Mutating a nanobody against a Pseudomonas aeruginosa phage protein of the GemA/Gp16 family

The starting design is a nanobody of 126 residues: QVQLVESGGGLVQPGGSLRLSCAASGSLFRASLMGWYRQAPGKQRELVAHIYVNGRTNYADSVKGRFTISRDNAKNTVYLQMNSLKPEDTAVYYCNENGLLVFLGGGGTSPAYNSWGQGTQVTVSS

Its target is the GemA/Gp16 family protein: MALARGLLSKIHIARQQLGLQDDVYRQKLQVMFGKGSARDLNLRQAEQLLTEFKRLGWQRQPRKGAAGKP

The predicted pose of the binder on its target:
Amino acid sequence: MALARGLLSKIHIARQQLGLQDDVYRQKLQVMFGKGSARDLNLRQAEQLLTEFKRLGWQRQPRKGAAGKP
Amino acid sequence: QVQLVESGGGLVQPGGSLRLSCAASGSLFRASLMGWYRQAPGKQRELVAHIYVNGRTNYADSVKGRFTISRDNAKNTVYLQMNSLKPEDTAVYYCNENGLLVFLGGGGTSPAYNSWGQGTQVTVSS
């Protein structure tokens, strides 16, 4: 059961840019949603996770002077 | 479940320094937004500094260049180094751990892990 491919990819990119280690990330999923994997999230939950990532410090790299996205 | 214990406050002369510590108990520290707030008599509690999960920091304009927030994830501890203290820095300083937003039915939100310490007094006076 997978979310839209683009949304799942965005979650993985945001997690990497935020620097969440796997154990912390899994704990966050379990606490927020009772789920073990982002693949099990519905659309609303995936958007809630991205909102939470922003609250924890995730932001897009500045366009000026920034290297291309990894 | 989460307990926050602040220490390091006290009386100091203008220009002096203090280092505040906040020891947190809880499994979500490494996934939490940590912060220091302060409240002076007759004023609303205001943000002093945040430190994000990725180490990025944010400061109130009134303390930039003088205060430094840091975290030690191995010790579940957040610090506030306060230099060049001024009388207007006099306040009770509170540690905050905010580890989760919970979305309620109907589209609302409520933090499930939003904890505050009891506060530590900082007094800057000659």

The nanobody's three binding loops rest mainly against helices. CDR1 meets the target between Q21 and V31, CDR2 covers target L18 and the stretch around L56, and CDR3 reaches target K28, V31, M32, Q48 and R55. Numbering is sequential along each chain and follows no antibody scheme.

All structures, and all verdicts on whether binding improves, weakens or holds, are computed rather than measured. Each round mutates the baseline, the best binder so far, and its mutations carry forward only if the variant scores above it.

Round 1. Binder L100, in CDR3, lies against target V31 and M32. What does L100G do?

Prediction: It scores far above the start and becomes the baseline. G100 only grazes target K28, E52 and R55, so the gain may come from a smaller, more flexible residue letting the loop settle differently.

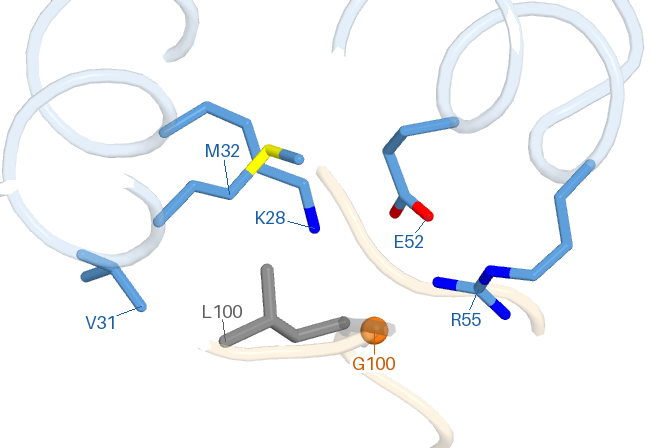
L100G near target V31, M32 and R55, with the old side chain gray, the new residue orange and target residues blue. Throughout, dashed lines are the polar contacts of just the one model drawn; only those that persist from model to model count as bonds in the text.

Round 2. Binder Y52 rests on target R55, L56 and G57, while the backbone of binder G99 hydrogen-bonds to target K28. How do Y52F and G99Y fare together?

Prediction: The calculation disfavors them. F52 keeps the same partners without its hydroxyl. Y99 adds packing on target K28 and V31 and a backbone bond to R55, but binder L28 loses target Q27. This round cannot apportion the cost.

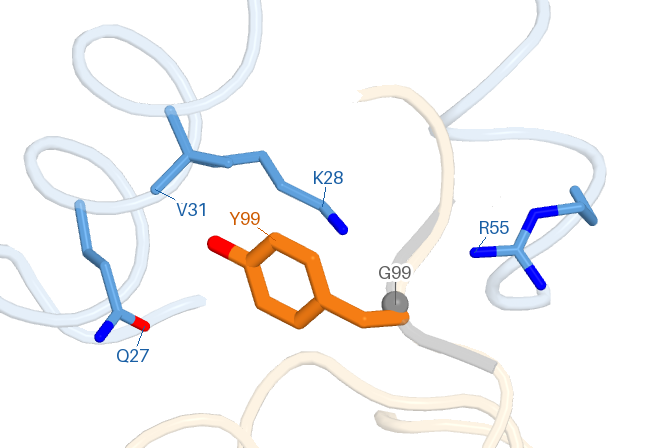
G99Y beside target Q27, K28, V31 and R55.

Round 3. In CDR1, R30 hydrogen-bonds to target Q21, forms a salt bridge with D23 and touches V24. Binder L33 brushes target R55 and L56. What follows from R30Y with L33Y?

Prediction: The variant scores far below the baseline and cannot be placed reliably. Tyrosine lacks arginine's charge, which may matter, though added bulk at 33 could also contribute.

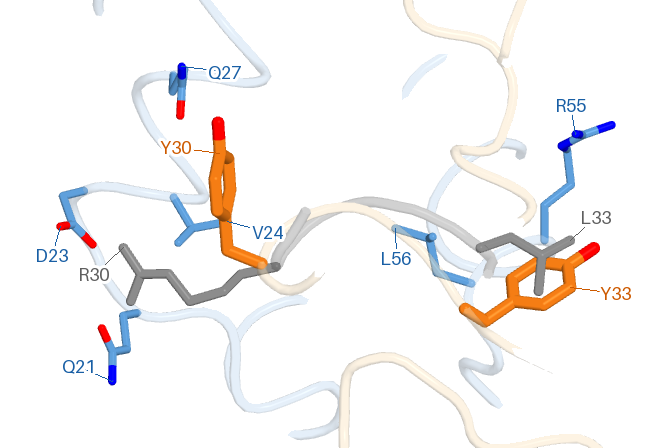
R30Y and L33Y with target Q21, D23, R55 and L56.

Round 4. Binder G99 meets target K28 through its backbone. What about G99Y alone?

Prediction: It scores below the baseline. The ring again lies on target K28 and V31, and binder L28 again loses target Q27. In this setting, glycine's flexibility may be worth more than the added packing.

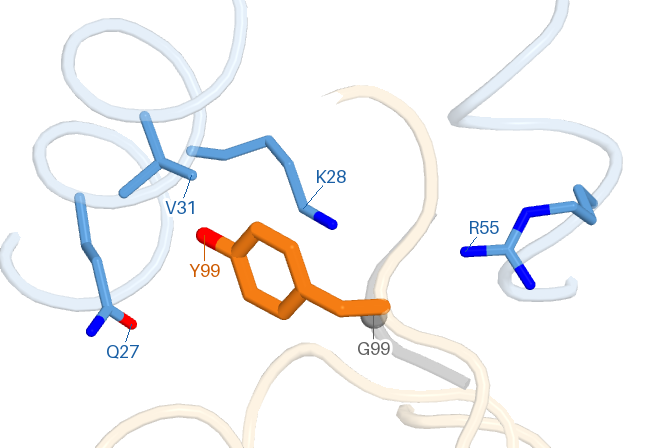
G99Y among target Q27, K28, V31 and R55.

Round 5. Binder N54 touches target L18 and bonds to the G57 backbone, while binder N98 hydrogen-bonds to target R55. What happens with N54W and N98Q?

Prediction: They are strongly disfavored, and no dependable pose emerges. Both side chains grow, which could disrupt closely fitted hydrogen bonds at either site.

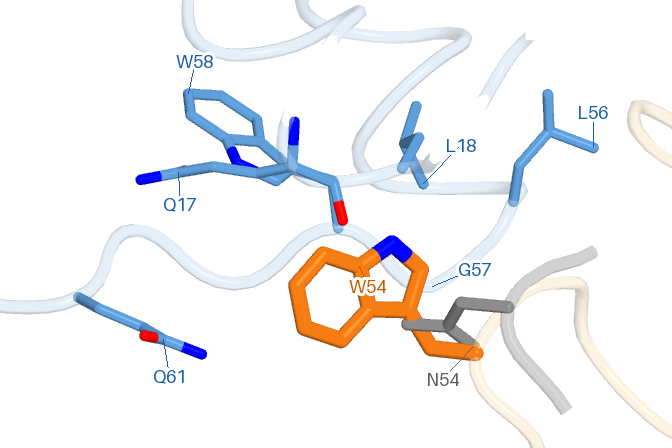
N54W near target L18, L56 and G57.

Round 6. Binder R30 engages target Q21, D23 and V24, and the backbone of binder A31 bonds to target K28. Where do R30H and A31Q land?

Prediction: Far below the baseline, with the placement uncertain. Histidine, shorter and mostly neutral, probably replaces arginine poorly, and glutamine may crowd position 31.

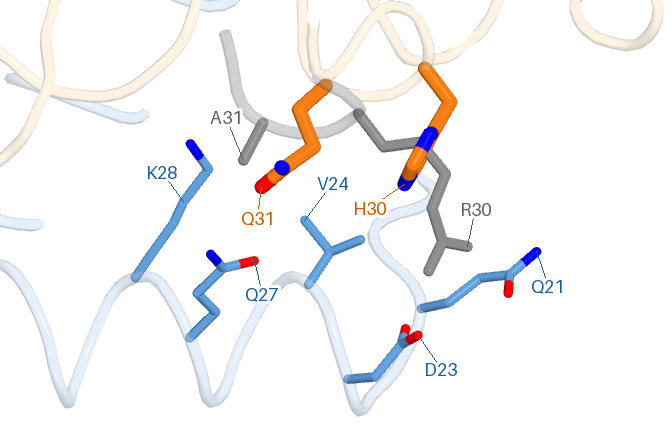
R30H and A31Q with target Q21, D23, V24 and K28.

Round 7. Binder F103 nestles against target M32, F33 and Q48, with a backbone bond to M32. Binder Y52 covers target R55 to G57, and binder G99 bonds to target K28. What do Y52F, G99R and F103L do?

Prediction: The trio is disfavored. F52 and R99 preserve the earlier contacts, but L103 loses target Q48 and moves its backbone bond to V31. That shift may contribute, although no mutation is isolated.

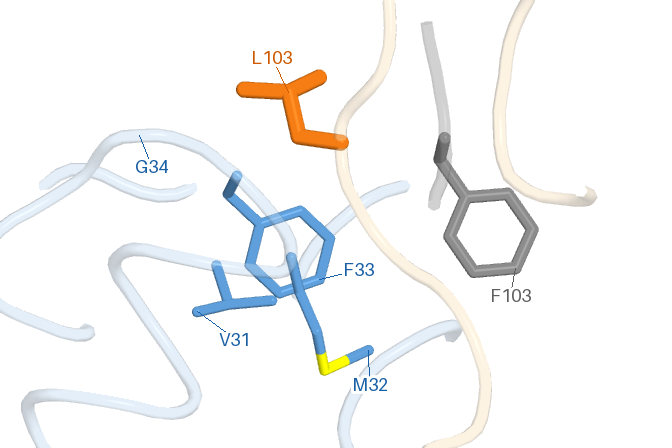
F103L near target V31, M32 and F33, with the old binder laid onto the new pose.

Round 8. Binder S27 hydrogen-bonds to target Q27, binder L28 leans on target Q27 and V31, and binder G100 skims target K28, E52 and R55. How do S27K, L28W and G100A compare?

Prediction: They score far below the baseline, without a trustworthy pose. All three add bulk, so crowding is plausible, but its source is unclear.

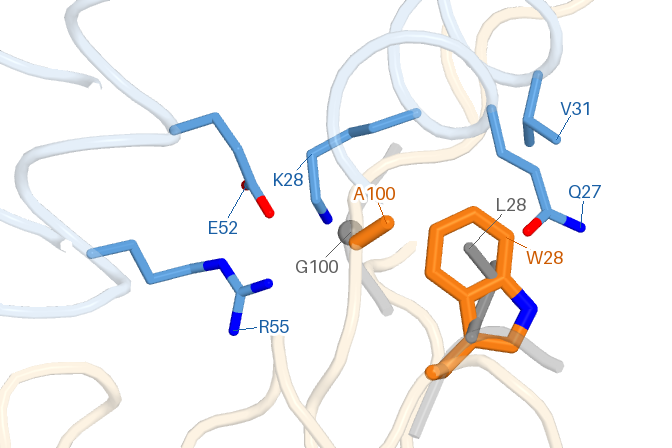
L28W and G100A with target Q27, V31, E52 and R55.

Round 9. Binder R30 pairs with target D23, and binder F103 sits against target M32, F33 and Q48. What comes of R30S with F103L?

Prediction: The calculation strongly disfavors the pair and leaves the binding position unresolved. Every variant lacking R30 has fared this way, suggesting that the arginine matters, though each carries another mutation.

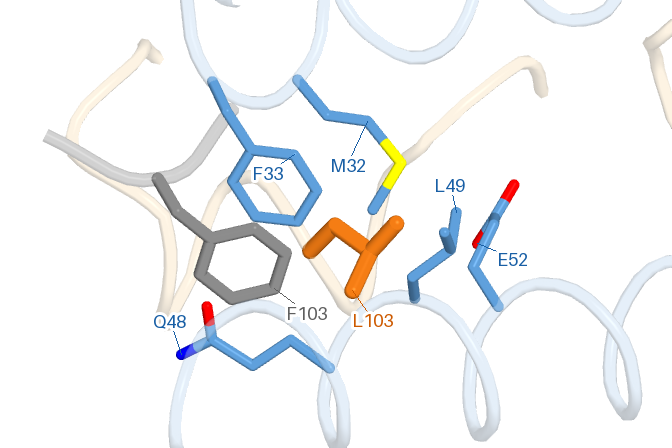
F103L near target M32, F33 and Q48, with the variant laid onto the earlier design's pose.

Round 10. In CDR2, V53 contacts target L18 and L56 and bonds backbone to backbone with the latter. What does V53L change?

Prediction: It scores about level, so the baseline stays. L53 keeps its hold on target L56 and trades L18 for L20. This hydrophobic patch seems to accept either side chain.

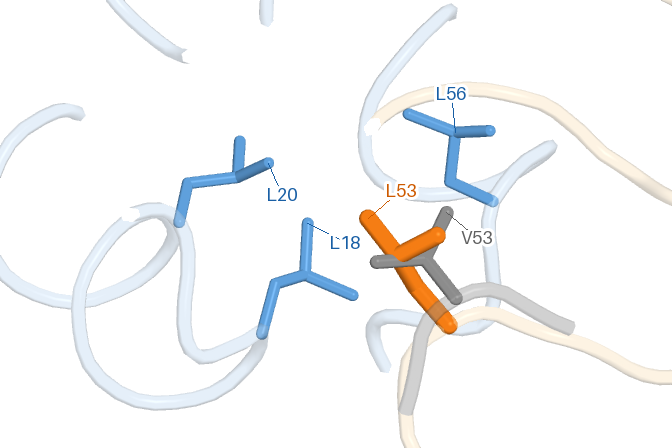
V53L among target L18, L20 and L56.

Round 11. The ring of binder F103 meets target M32, F33 and Q48. How does F103L fare alone?

Prediction: It falls below the baseline. L103 retains the backbone bond and reaches target Q45 but stops packing against M32, while binder V53 loses target L18. A broad aromatic ring probably fills this site better.

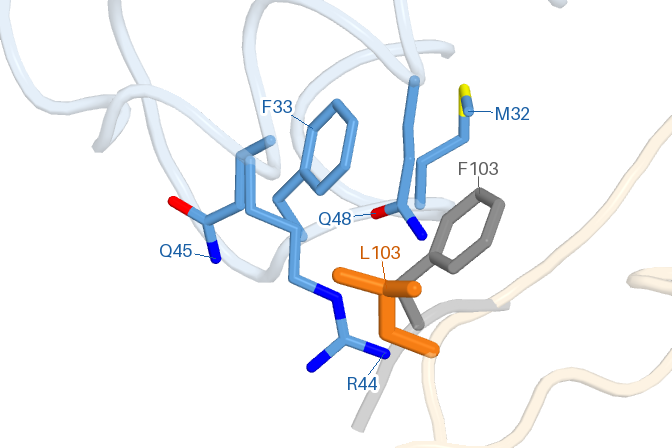
F103L with target M32, F33, Q45 and Q48.

Round 12. Binder G99 offers target K28 a backbone hydrogen bond. What is the effect of G99T?

Prediction: Threonine is disfavored. The bond survives and nothing is gained, so the branched side chain may restrict the loop without compensation.

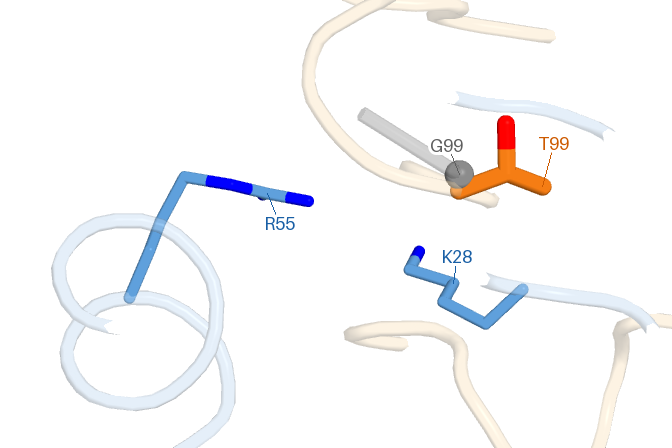
G99T beside target K28 and R55.

Round 13. Binder A31 and G99 both bond to target K28 through their backbones, while binder G105 has no lasting target contact. What about A31G, G99R and G105P?

Prediction: The set scores far below the baseline. Both bonds persist and P105 still has no steady partner, so the contacts do not explain the drop.

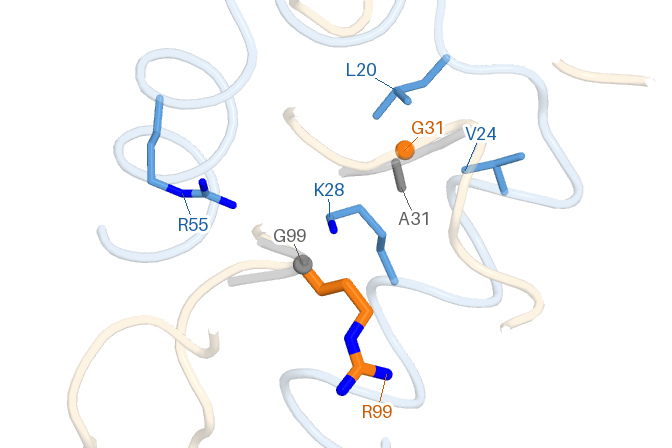
A31G and G99R with target V24, K28 and R55.

Round 14. Binder L33 and Y52 adjoin target R55 and L56, the leucine only lightly, and binder G99 bonds to target K28. Where do L33N, Y52I and G99I lead?

Prediction: The result is heavily disfavored and lacks a convincing pose. Losing the ring at 52, adding polarity at 33 or stiffening CDR3 could each be responsible.

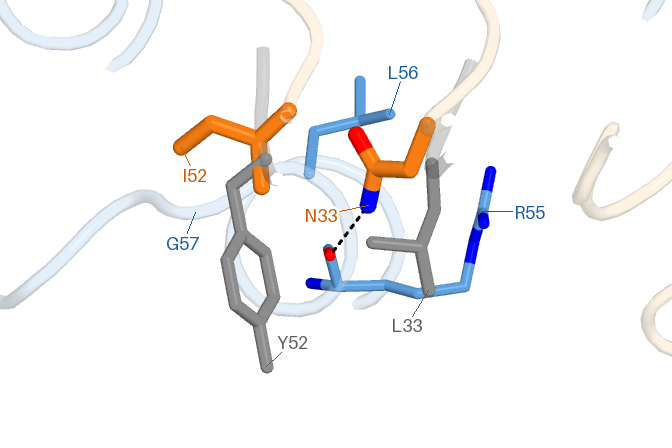
Y52I and L33N near target R55, L56 and G57.

Round 15. Binder N98 hydrogen-bonds to target R55, binder G99 bonds to target K28, and binder G105 has no steady partner. How do N98D, G99Y and G105P fare?

Prediction: The calculation favors them, and all three enter the baseline. D98 keeps the backbone bond and forms a salt bridge with target R55. Y99 lies against target K28 and V31, while P105 gains no stable contact. Since G99Y alone is disfavored, the new charge pair is the likeliest explanation, but N98D is never tested separately.

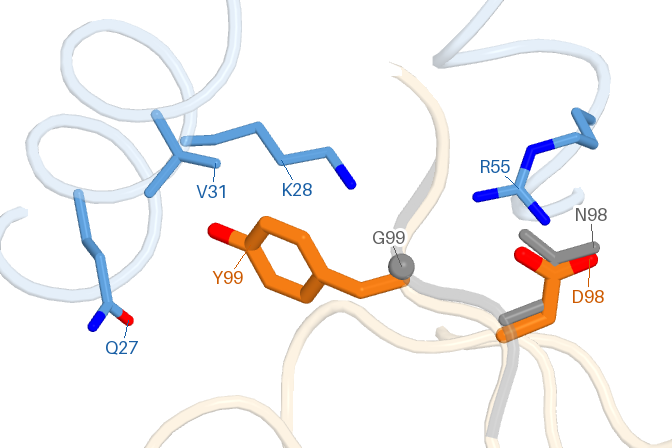
N98D and G99Y with target K28, V31 and R55.

Round 16. Binder V53 now holds only target L56, and binder R56 touches target Q59. What happens with V53L and R56S?

Prediction: The pair scores above the baseline and is kept. L53 spans target L18, L20 and L56, S56 grazes target R60 to P62, and binder Y52 gains target R60. Binder R30 loses its salt bridge, which thus appears dispensable here. V53L was neutral earlier, so the smaller serine may help CDR2 settle, or the altered baseline may matter.

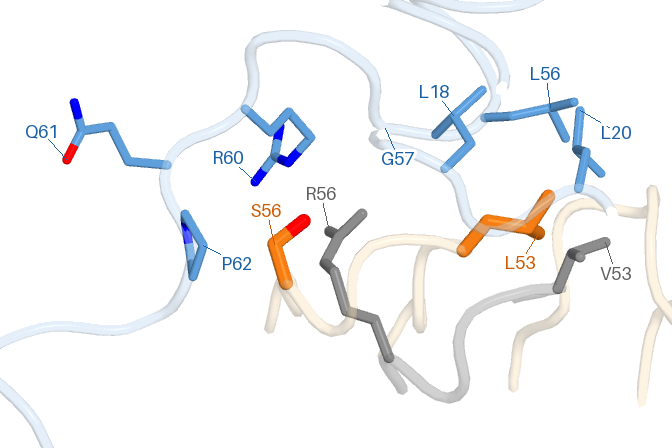
V53L and R56S with target L18, L20, L56 and R60.

The best design combines V53L, R56S, N98D, G99Y, L100G and G105P, and scores far above the start with a confidently predicted interface. Its sequence is: QVQLVESGGGLVQPGGSLRLSCAASGSLFRASLMGWYRQAPGKQRELVAHIYLNGSTNYADSVKGRFTISRDNAKNTVYLQMNSLKPEDTAVYYCNEDYGLVFLPGGGTSPAYNSWGQGTQVTVSS

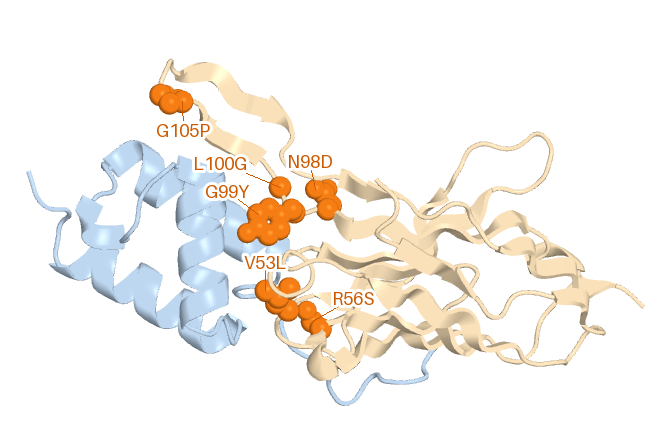
The final complex, with the target pale blue, the binder pale orange and side chains that differ from the start as orange spheres.

Against this target, the predictions favor two hydrophobic anchors: an aliphatic residue at binder position 53 for target L18, L20 and L56, and phenylalanine at binder 103 for target M32, F33 and Q48. They favor glycine over leucine at binder 100, and an aspartate at 98 facing target R55, at least alongside binder Y99 and P105.

Around these, the favored design keeps binder S27, R30 and A31 hydrogen-bonded to target Q27, Q21 and K28, respectively. Binder Y52, N54 and T57 supply a ring and polar groups along the target loop from G57 to R63. The predictions argue against leucine at binder 103 and against tyrosine or threonine at 99 as a lone change. Less certainly, because the mutations come in groups, they disfavor replacing binder R30 or adding bulk to CDR1 or position 54.